The starting design is a 126-residue nanobody, modelled against a primosomal protein N' 3' DNA-binding domain-containing protein from Rhizobiaceae. Its three binding loops, CDR1, CDR2 and CDR3, gather around a target strand and the loops beside it.

Target sequence: MTEATALLVAAVKFKWQKDDKTYDYFIPNGLAPLVEVGRKVVVETARGETTVEVVSIKSESEKAQKTILRIVEPEVADEGEKA

Starting nanobody sequence: EVQLQASGGGLVQAGGSLRLSCAASGRTSTILVMAWFRQAPGKEREFVTAIDLIYGRTSYTDSVKGRFTISRDNAKNTVYLEMNSLKPEDTAVYYCATDRELNYNLFRRRGGYDYWGQGTQVTVSS

Folding the sequences together gives this model.
């Protein structure tokens, strides 16, 4: 694979974190249109599936190993405000 | 790496219009955000506008809202800045910038962009 990255990468922050460190997860192509900064998504961790927040999107990563499992659908409609 | 070429600047009377172009070359598939900054003589480089290349979301500094429009041409790896109702205070060197990371908290910050073009001069006479 010498082309540009086929998968985008989400940098996420866990709810329990007190620092600004982020963790990289691949975004599957089927989810790419749905994953954006501020979105809650589910990832697999050593303690099971965990909901995390996307804080940035990267075009490549040397650290990503696992993939986002699914998005968390928002329950509150956006009333025209931008996030 | 990524190289950026800004063009389209010139001299125009107040109330006039210009269209700037920022053409990207090199590893353009890694680019997720493109922005325009400007720098007047003796002043710091300031944010003008940005567009994310994934969702098409834009941000504008208040002084240009309604007058400037950022857009992109996916096929040409080029971003445009359409400037209308130009004012003498818009006089500056306009720089395009880009980054491999999309983070809306850094959208308006110079430090959010790793790659910069040489800039193109815009002069608005009164």
């Amino acid at each position: 694979m010498t082309e540009a990255t086929a998968l985008l990468v989400a940098a996420v922050k866990f709810k329990w974190q007190k620092d600004d460190k982020t963790y990289d997860y691949f975004i599957p192509n089927g989810l790419a249109p749905l994953v954006e900064v501020g979105r809650k998504v589910v990832v697999e961790t050593a303690r099971g599936e965990t909901t995390v927040e996307v804080v940035s999107i990267k075009s490549e990563s040397e650290k990503a190993q696992k993939t986002i499992l699914r998005i968390v659908e928002p329950e509150v409609a956006d009333e025209g405000e931008k996030a | 790496e990524v190289q950026l070429q800004a063009s389209g600047g010139g001299l125009v009377q107040a109330g006039g219009s210009l269209r700037l172009s920022c053409a990207a070359s090199g590893r353009t598939s890694t680019i997720l955000v493109m922005a325009w900054f400007r720098q007047a003589p003796g002043k710091e480089r300031e944010f003008v506008t940005a567009i994310d290349l994934i969702y098409g979301r834009t941000s504008y500094t208040d002084s240009v809202k309604g007058r400037f429009t950022i857009s992109r041409d996916n096929a040409k790896n080029t971003v445009y800045l359409e400037m209308n109702s130009l004012k003498p205070e818009d006089t500056a060197v306009y720089y395009c910038a880009t980054d491999r990371e999309l983070n809306y908290n850094l959208f308006r910050r110079r430090g959010g962009y790793d790659y910069w073009g040489q800039g193109t001069q815009v002069t608005v006479s009164s």

Residues are numbered sequentially along each chain, not by an antibody scheme. In CDR3, the backbones of Arg100 and Leu102 hydrogen-bond to those of target Ser59 and Ile57, while Glu101, Asn103 and Tyr104 add side-chain contacts. CDR1 lays Leu32 against the same strand, and CDR2 reaches target Val35, Glu36 and Ile57. The nanobody's Arg27 and Arg100 form salt bridges with target Glu60, as Arg57 does with target Glu36.

All structures and binding changes here come from a computational model that evaluates predicted interfaces, not from measurement. Each step mutates the template, the best nanobody so far.

## Step 1: N103L

Asn103 in CDR3 rests against target Ser56. With leucine in its place, the nanobody is predicted to bind worse. No reliable pose emerges, but a nonpolar side chain may be a poor neighbor for the serine hydroxyl. The template keeps Asn103.

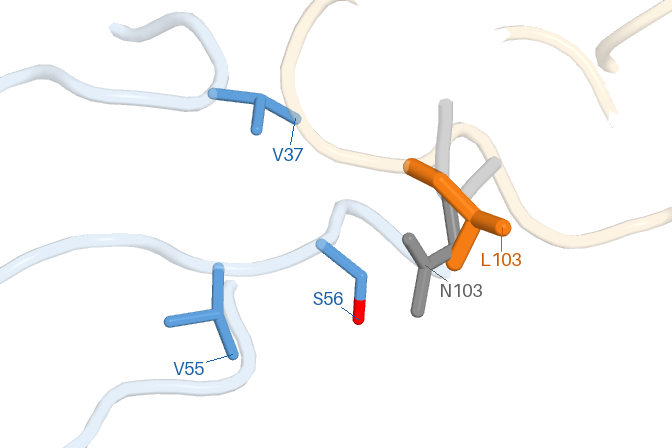
N103L near target Val37, Val55 and Ser56, with the old side chain gray, the new one orange and target residues blue. Dashes in these pictures mark polar contacts in a single prediction; the description keeps to bonds found in a majority of the models.

## Step 2: R27Q and I54L

Arg27 pairs with target Glu60, and Ile54 in CDR2 touches target Ile57. Predicted affinity is about the same after both mutations, so the template stands. Gln27 loses the salt bridge, while Leu54 reaches target Leu8 as well as Ile57. The effects may cancel, or both may be small.

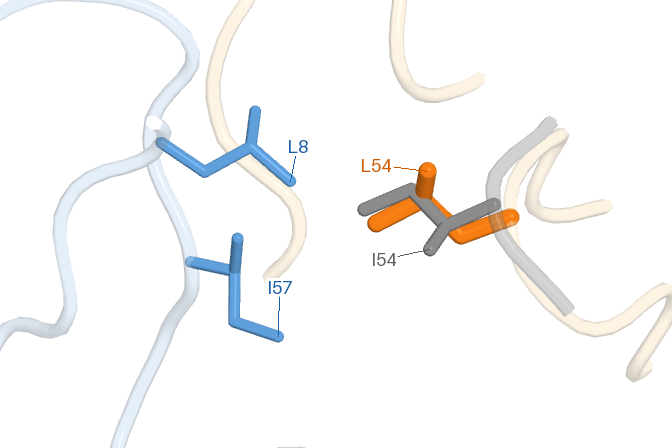
I54L beside target Leu8 and Ile57.

## Step 3: T30D and L102N

Thr30 in CDR1 makes a backbone hydrogen bond to target Ser59, and Leu102 makes one to target Ile57. These mutations are predicted to impair binding and are dropped. The variant's placement is uncertain. Asp30 could be repelled by target Glu60, or Asn102 could disturb the backbone pairing.

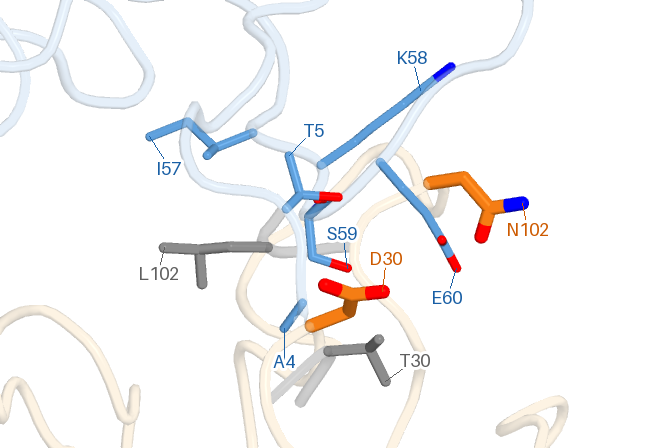
T30D and L102N, laid onto the template's pose, near target Ile57, Lys58, Ser59 and Glu60.

## Step 4: Y104R and F107R

In CDR3, Tyr104 lies against target Val37, while Phe107 has no stable target contact. The double mutant is predicted to bind better and becomes the template. Arg104 still touches target Val37 and adds a salt bridge to target Glu53, although Asn103 loosens its contact with target Ser56. Arginine suits such a site, since its hydrocarbon stem can pack while its tip meets an acid. This plausibly explains the gain, but Arg107 may contribute despite making no lasting contact.

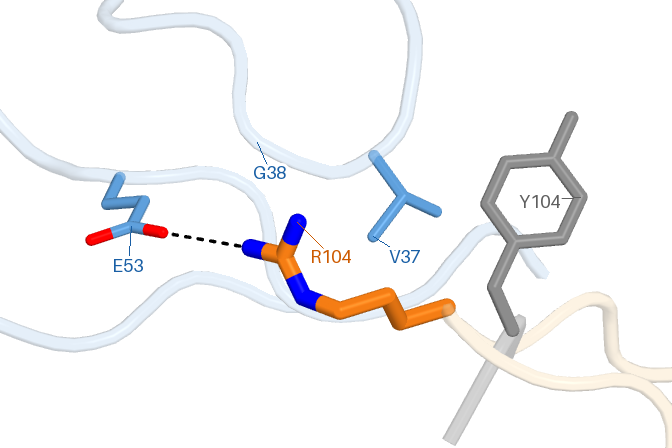
Y104R with target Val37, Gly38 and Glu53.

## Step 5: T30S and L32T

Thr30 bonds to target Ser59 and now also touches Glu60, while Leu32 covers target Ile57, Lys58 and Ser59. Predicted affinity is far lower with the two smaller residues, and neither is kept. The model finds no convincing pose. Both mutations remove nonpolar surface, which probably weakens CDR1 packing.

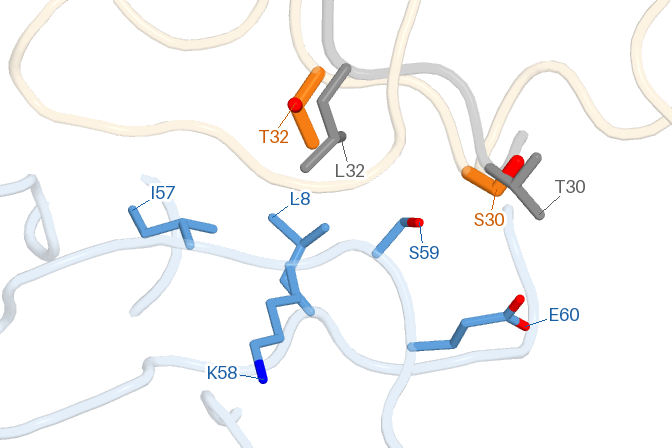
T30S and L32T with target Leu8 and Ile57 through Glu60.

## Step 6: N103P and R104Y

Asn103 only grazes target Val37, Val55 and Ser56, whereas Arg104 engages target Val37 and Glu53. The variant is predicted to bind far worse and is set aside. Its contacts cannot be assigned, though tyrosine has no charge for a salt bridge. Since the starting design docks with Tyr104, proline probably adds its own cost by constraining the CDR3 backbone.

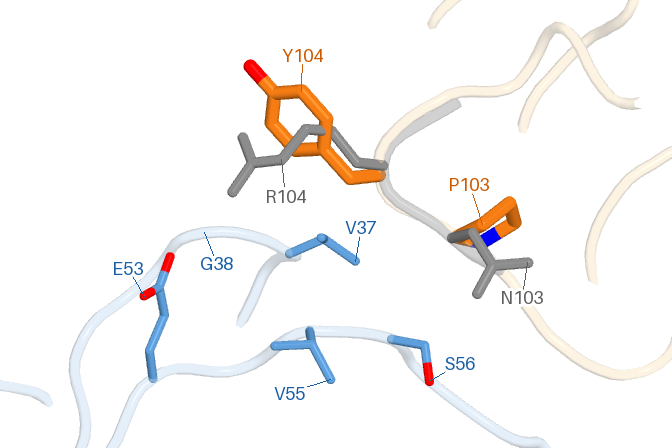
N103P and R104Y near target Val37, Glu53, Val55 and Ser56.

## Step 7: R27Y and R100H

Both arginines pair with target Glu60, and Arg100 also bonds through its backbone to target Ser59. Replacing them is predicted to impair binding, so both stay. His100 preserves the backbone bonds, but neither new residue forms a salt bridge, and Tyr27 has no steady contact. Leaving target Glu60 without a positive partner is the likely cost.

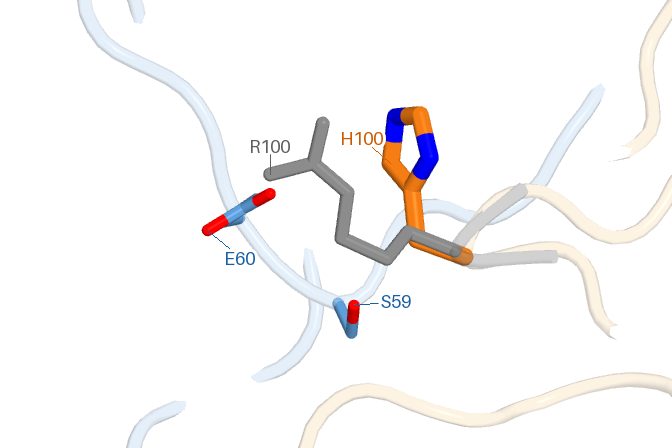
R100H with target Ser59 and Glu60.

## Step 8: Y55S and L102T

Tyr55 in CDR2 hydrogen-bonds to the backbone of target Val35 and lies against Glu36 and Ile57. Leu102 pairs with the backbone of target Ile57. Predicted affinity is much lower, and the template is unchanged. No dependable pose results. Serine gives up the ring's packing surface, and threonine is shorter and more polar than leucine, so either could be responsible.

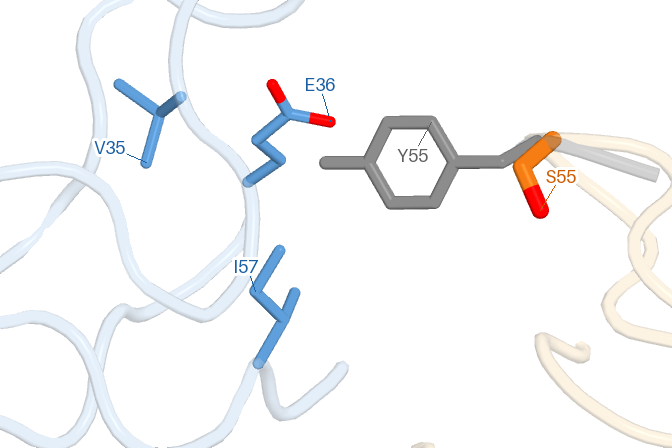
Y55S, laid onto the template's pose, with target Val35, Glu36 and Ile57.

## Step 9: L32F and R104K

Leu32 sits on target Ile57 through Ser59, and Arg104 contacts target Val37 and Glu53. This pair of mutations is predicted to impair binding severely and is discarded. The binding geometry is unresolved. Although each mutation preserves chemical class, phenylalanine may crowd the strand, and lysine may not match arginine's reach.

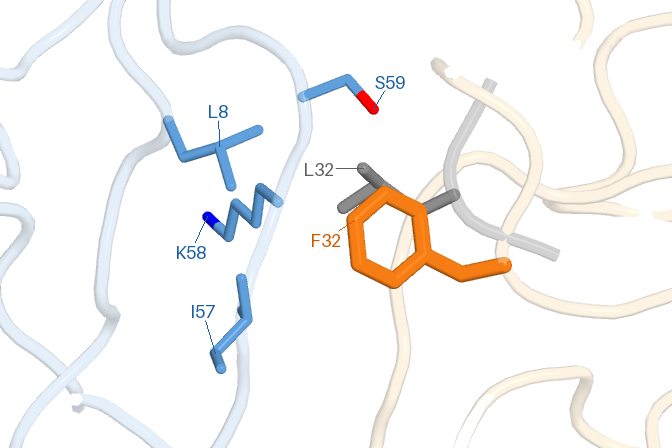
L32F with target Leu8, Ile57, Lys58 and Ser59.

## Step 10: L32W and L102V

Leu32 and Leu102 both meet the target around Ile57, one by its side chain and the other by its backbone. The mutant is predicted to bind much worse, so the leucines remain. Without a trustworthy pose, the cause is open: tryptophan may be too bulky, or valine's branching near the backbone may fit poorly.

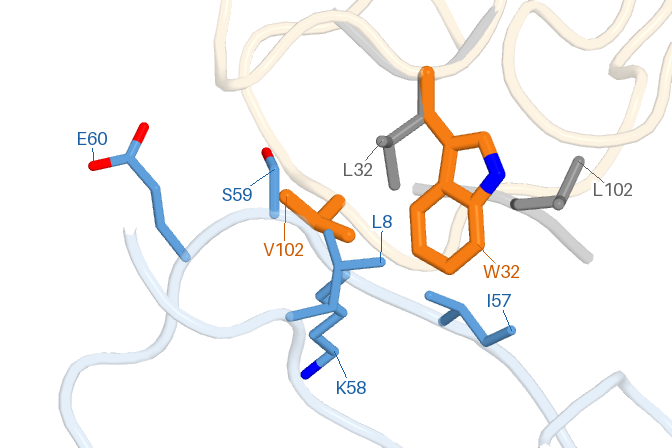
L32W and L102V, overlaid on the template's pose, with target Leu8 and Ile57 through Glu60.

## Step 11: R27N and E101L

Arg27 pairs with target Glu60, while Glu101 hydrogen-bonds to target Ser56 and lies against Ser56 and Lys58. Predicted affinity is far lower, and neither mutation is retained. The model cannot place the variant securely. Because step 2 tolerates the loss of Arg27, suspicion falls on Leu101, whose side chain cannot hydrogen-bond.

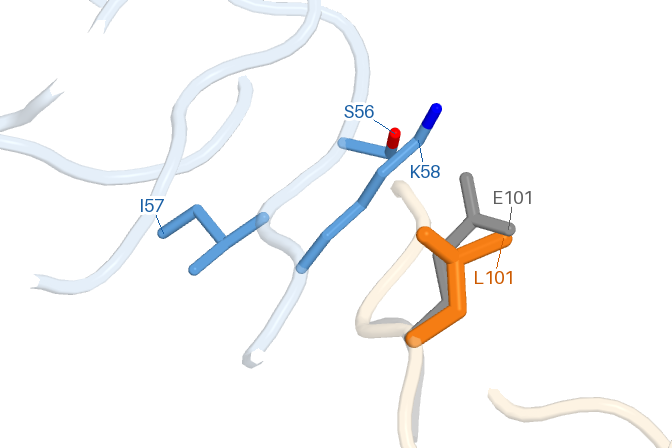
E101L, overlaid on the template's pose, with target Ser56, Ile57 and Lys58.

## Step 12: I54K and L102N

Ile54 only brushes target Leu8 in this template, and Leu102 bonds to the backbone of target Ile57. Together the mutations are predicted to impair binding greatly, and the template stands. No clear pose emerges. Both bring polar groups toward a nonpolar patch, where shedding water may be costly.

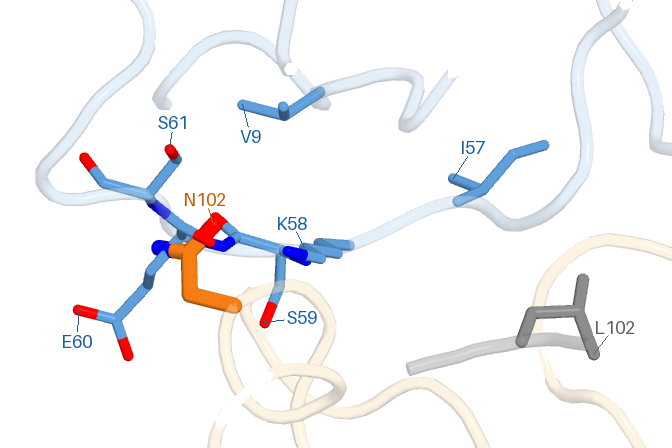
L102N, laid onto the template's pose, near target Val9 and Ile57 through Ser61.

## Step 13: R57Y

Arg57 in CDR2 pairs with target Glu36 in the starting design but has no stable contact in the current template. With tyrosine here, predicted affinity is essentially unchanged, and arginine stays. Tyr57 also fails to engage the target, which suggests that little depends on this side chain in this template.

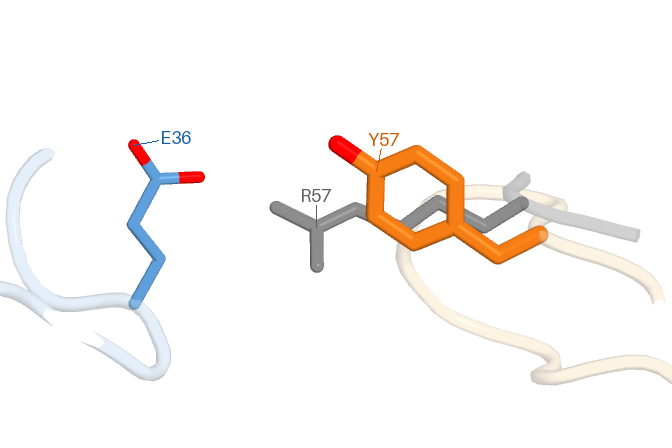
R57Y near target Glu36.

## Step 14: Y55F

Tyr55 hydrogen-bonds to the backbone of target Val35 and rests on Glu36 and Ile57. Removing its hydroxyl is predicted to improve binding, and Y55F joins the template. Phe55 loses the hydrogen bond but touches target Pro33 as well as Glu36 and Ile57, and the nanobody's Leu102 now packs against target Ile57. The added packing apparently outweighs a bond that may barely repay the cost of taking a hydroxyl out of water.

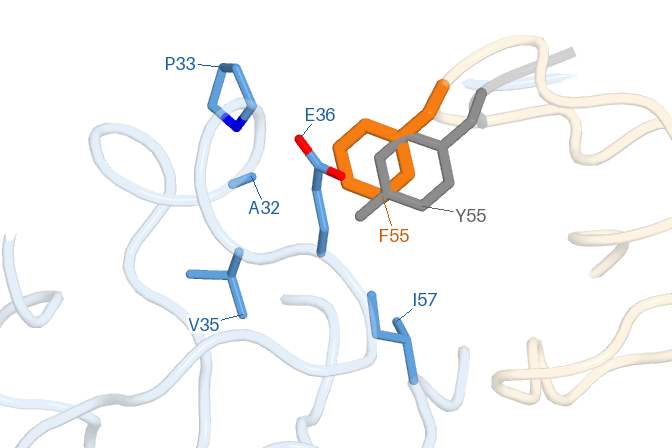
Y55F with target Ala32, Pro33, Val35, Glu36 and Ile57.

## Step 15: R27K and S29T

In CDR1, Arg27 forms its salt bridge with target Glu60, and Ser29 skims target Met1. The variant is predicted to bind about as well as the template and is not adopted. Neither new residue holds a target contact. As in step 2, the Arg27 bridge seems dispensable, perhaps because Arg100 serves the same glutamate.

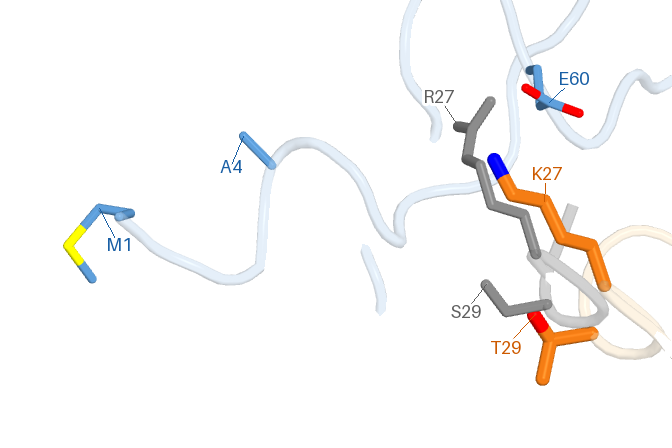
R27K and S29T near target Met1, Ala4 and Glu60.

## Step 16: E101N

Glu101 hydrogen-bonds to target Ser56 and lies alongside Lys58. With this mutation alone, predicted affinity is far lower, so glutamate stays. The variant has no reliable pose. Asparagine is polar but shorter and uncharged. Taken with step 11, this suggests that the site needs glutamate's reach, its negative charge near the target lysine, or both.

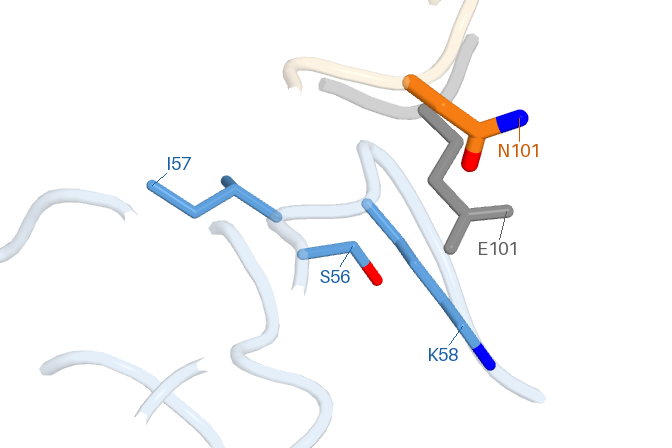
E101N with target Ser56, Ile57 and Lys58.

## Step 17: M34Y

Met34 in CDR1 makes no lasting contact with the target. Tyrosine leaves predicted affinity about level, and the template keeps methionine. Tyr34 makes no steady contact either. Elsewhere, Ile54 regains target Ile57 and Arg57 regains target Glu36, so additional contacts need not bring a predicted gain.

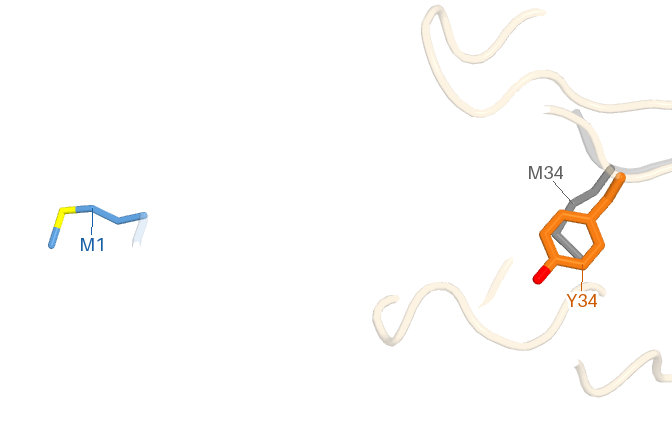
M34Y with target Met1.

## Step 18: R27Y and L32R

Arg27 pairs with target Glu60, and Leu32 covers target Ile57 through Ser59. The double mutant is predicted to bind far worse and is dropped. Its pose is uncertain. Arg32 is the likelier cause, since it brings a long, positive side chain toward target Ile57 and the like-charged Lys58, whereas position 27 tolerates some substitutions.

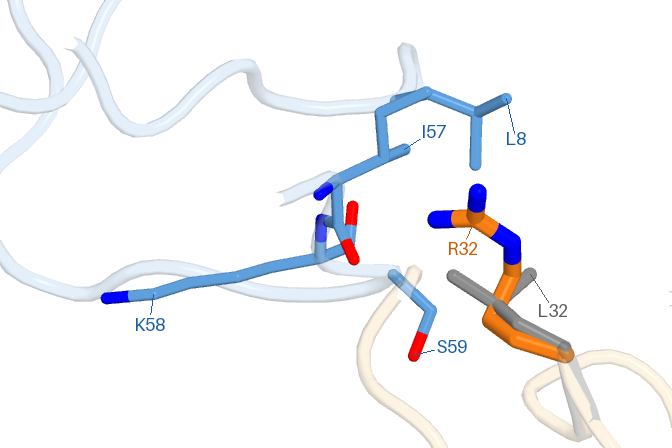
L32R, overlaid on the template's pose, with target Leu8, Ile57, Lys58 and Ser59.

## Step 19: G56D and R109P

Neither Gly56 in CDR2 nor Arg109 in CDR3 has a stable target contact. The two mutations are predicted to improve binding, and both enter the template. The new residues also lack steady contacts. Ile54 regains target Ile57 and Arg57 its salt bridge to target Glu36, while Phe55 loses target Ile57. The same gains bring no benefit in step 17, so contacts do not explain the result. One or both mutations may favor the bound shape of the loops.

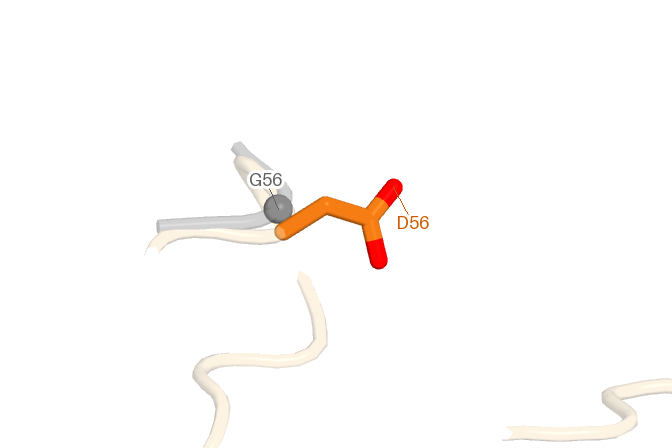
G56D, with no target residue close enough to be drawn.

## The final design

The best design carries Y104R and F107R from step 4, Y55F from step 14, and G56D and R109P from step 19. It is predicted to bind far better than the starting design, and its modelled interface is of moderate confidence.

Final nanobody sequence: EVQLQASGGGLVQAGGSLRLSCAASGRTSTILVMAWFRQAPGKEREFVTAIDLIFDRTSYTDSVKGRFTISRDNAKNTVYLEMNSLKPEDTAVYYCATDRELNRNLRRPRGGYDYWGQGTQVTVSS

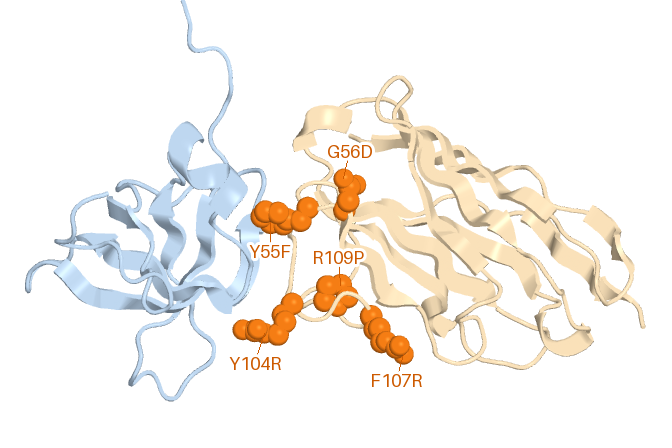
The final complex, with the target pale blue, the nanobody pale orange and side chains that differ from the start as orange spheres.

## What this target wants from a binder

The predictions favor a CDR3 whose backbone pairs with target Ile57 and Ser59, with Glu101 reaching target Ser56 and Lys58. They also favor leucine at nanobody positions 32 and 102, around target Ile57. Every variant that replaces either leucine is predicted to bind worse, although each also carries another mutation.

Around this center, the model prefers phenylalanine to tyrosine at nanobody position 55, against target Pro33 and Glu36. Positive side chains appear to suit the target's acids, with Arg104 meeting target Glu53 and Arg100 meeting target Glu60. Nanobody positions 27, 29, 34, 54 and 57 each accept at least one substitution with little predicted change. Asp56, Arg107 and Pro109 belong to favorable pairs of mutations, but their individual roles are unresolved.

The predictions argue against shortening or neutralizing the nanobody's Glu101, placing leucine or proline at position 103, changing the size or polarity of the two central leucines, and leaving target Glu60 without a positive partner.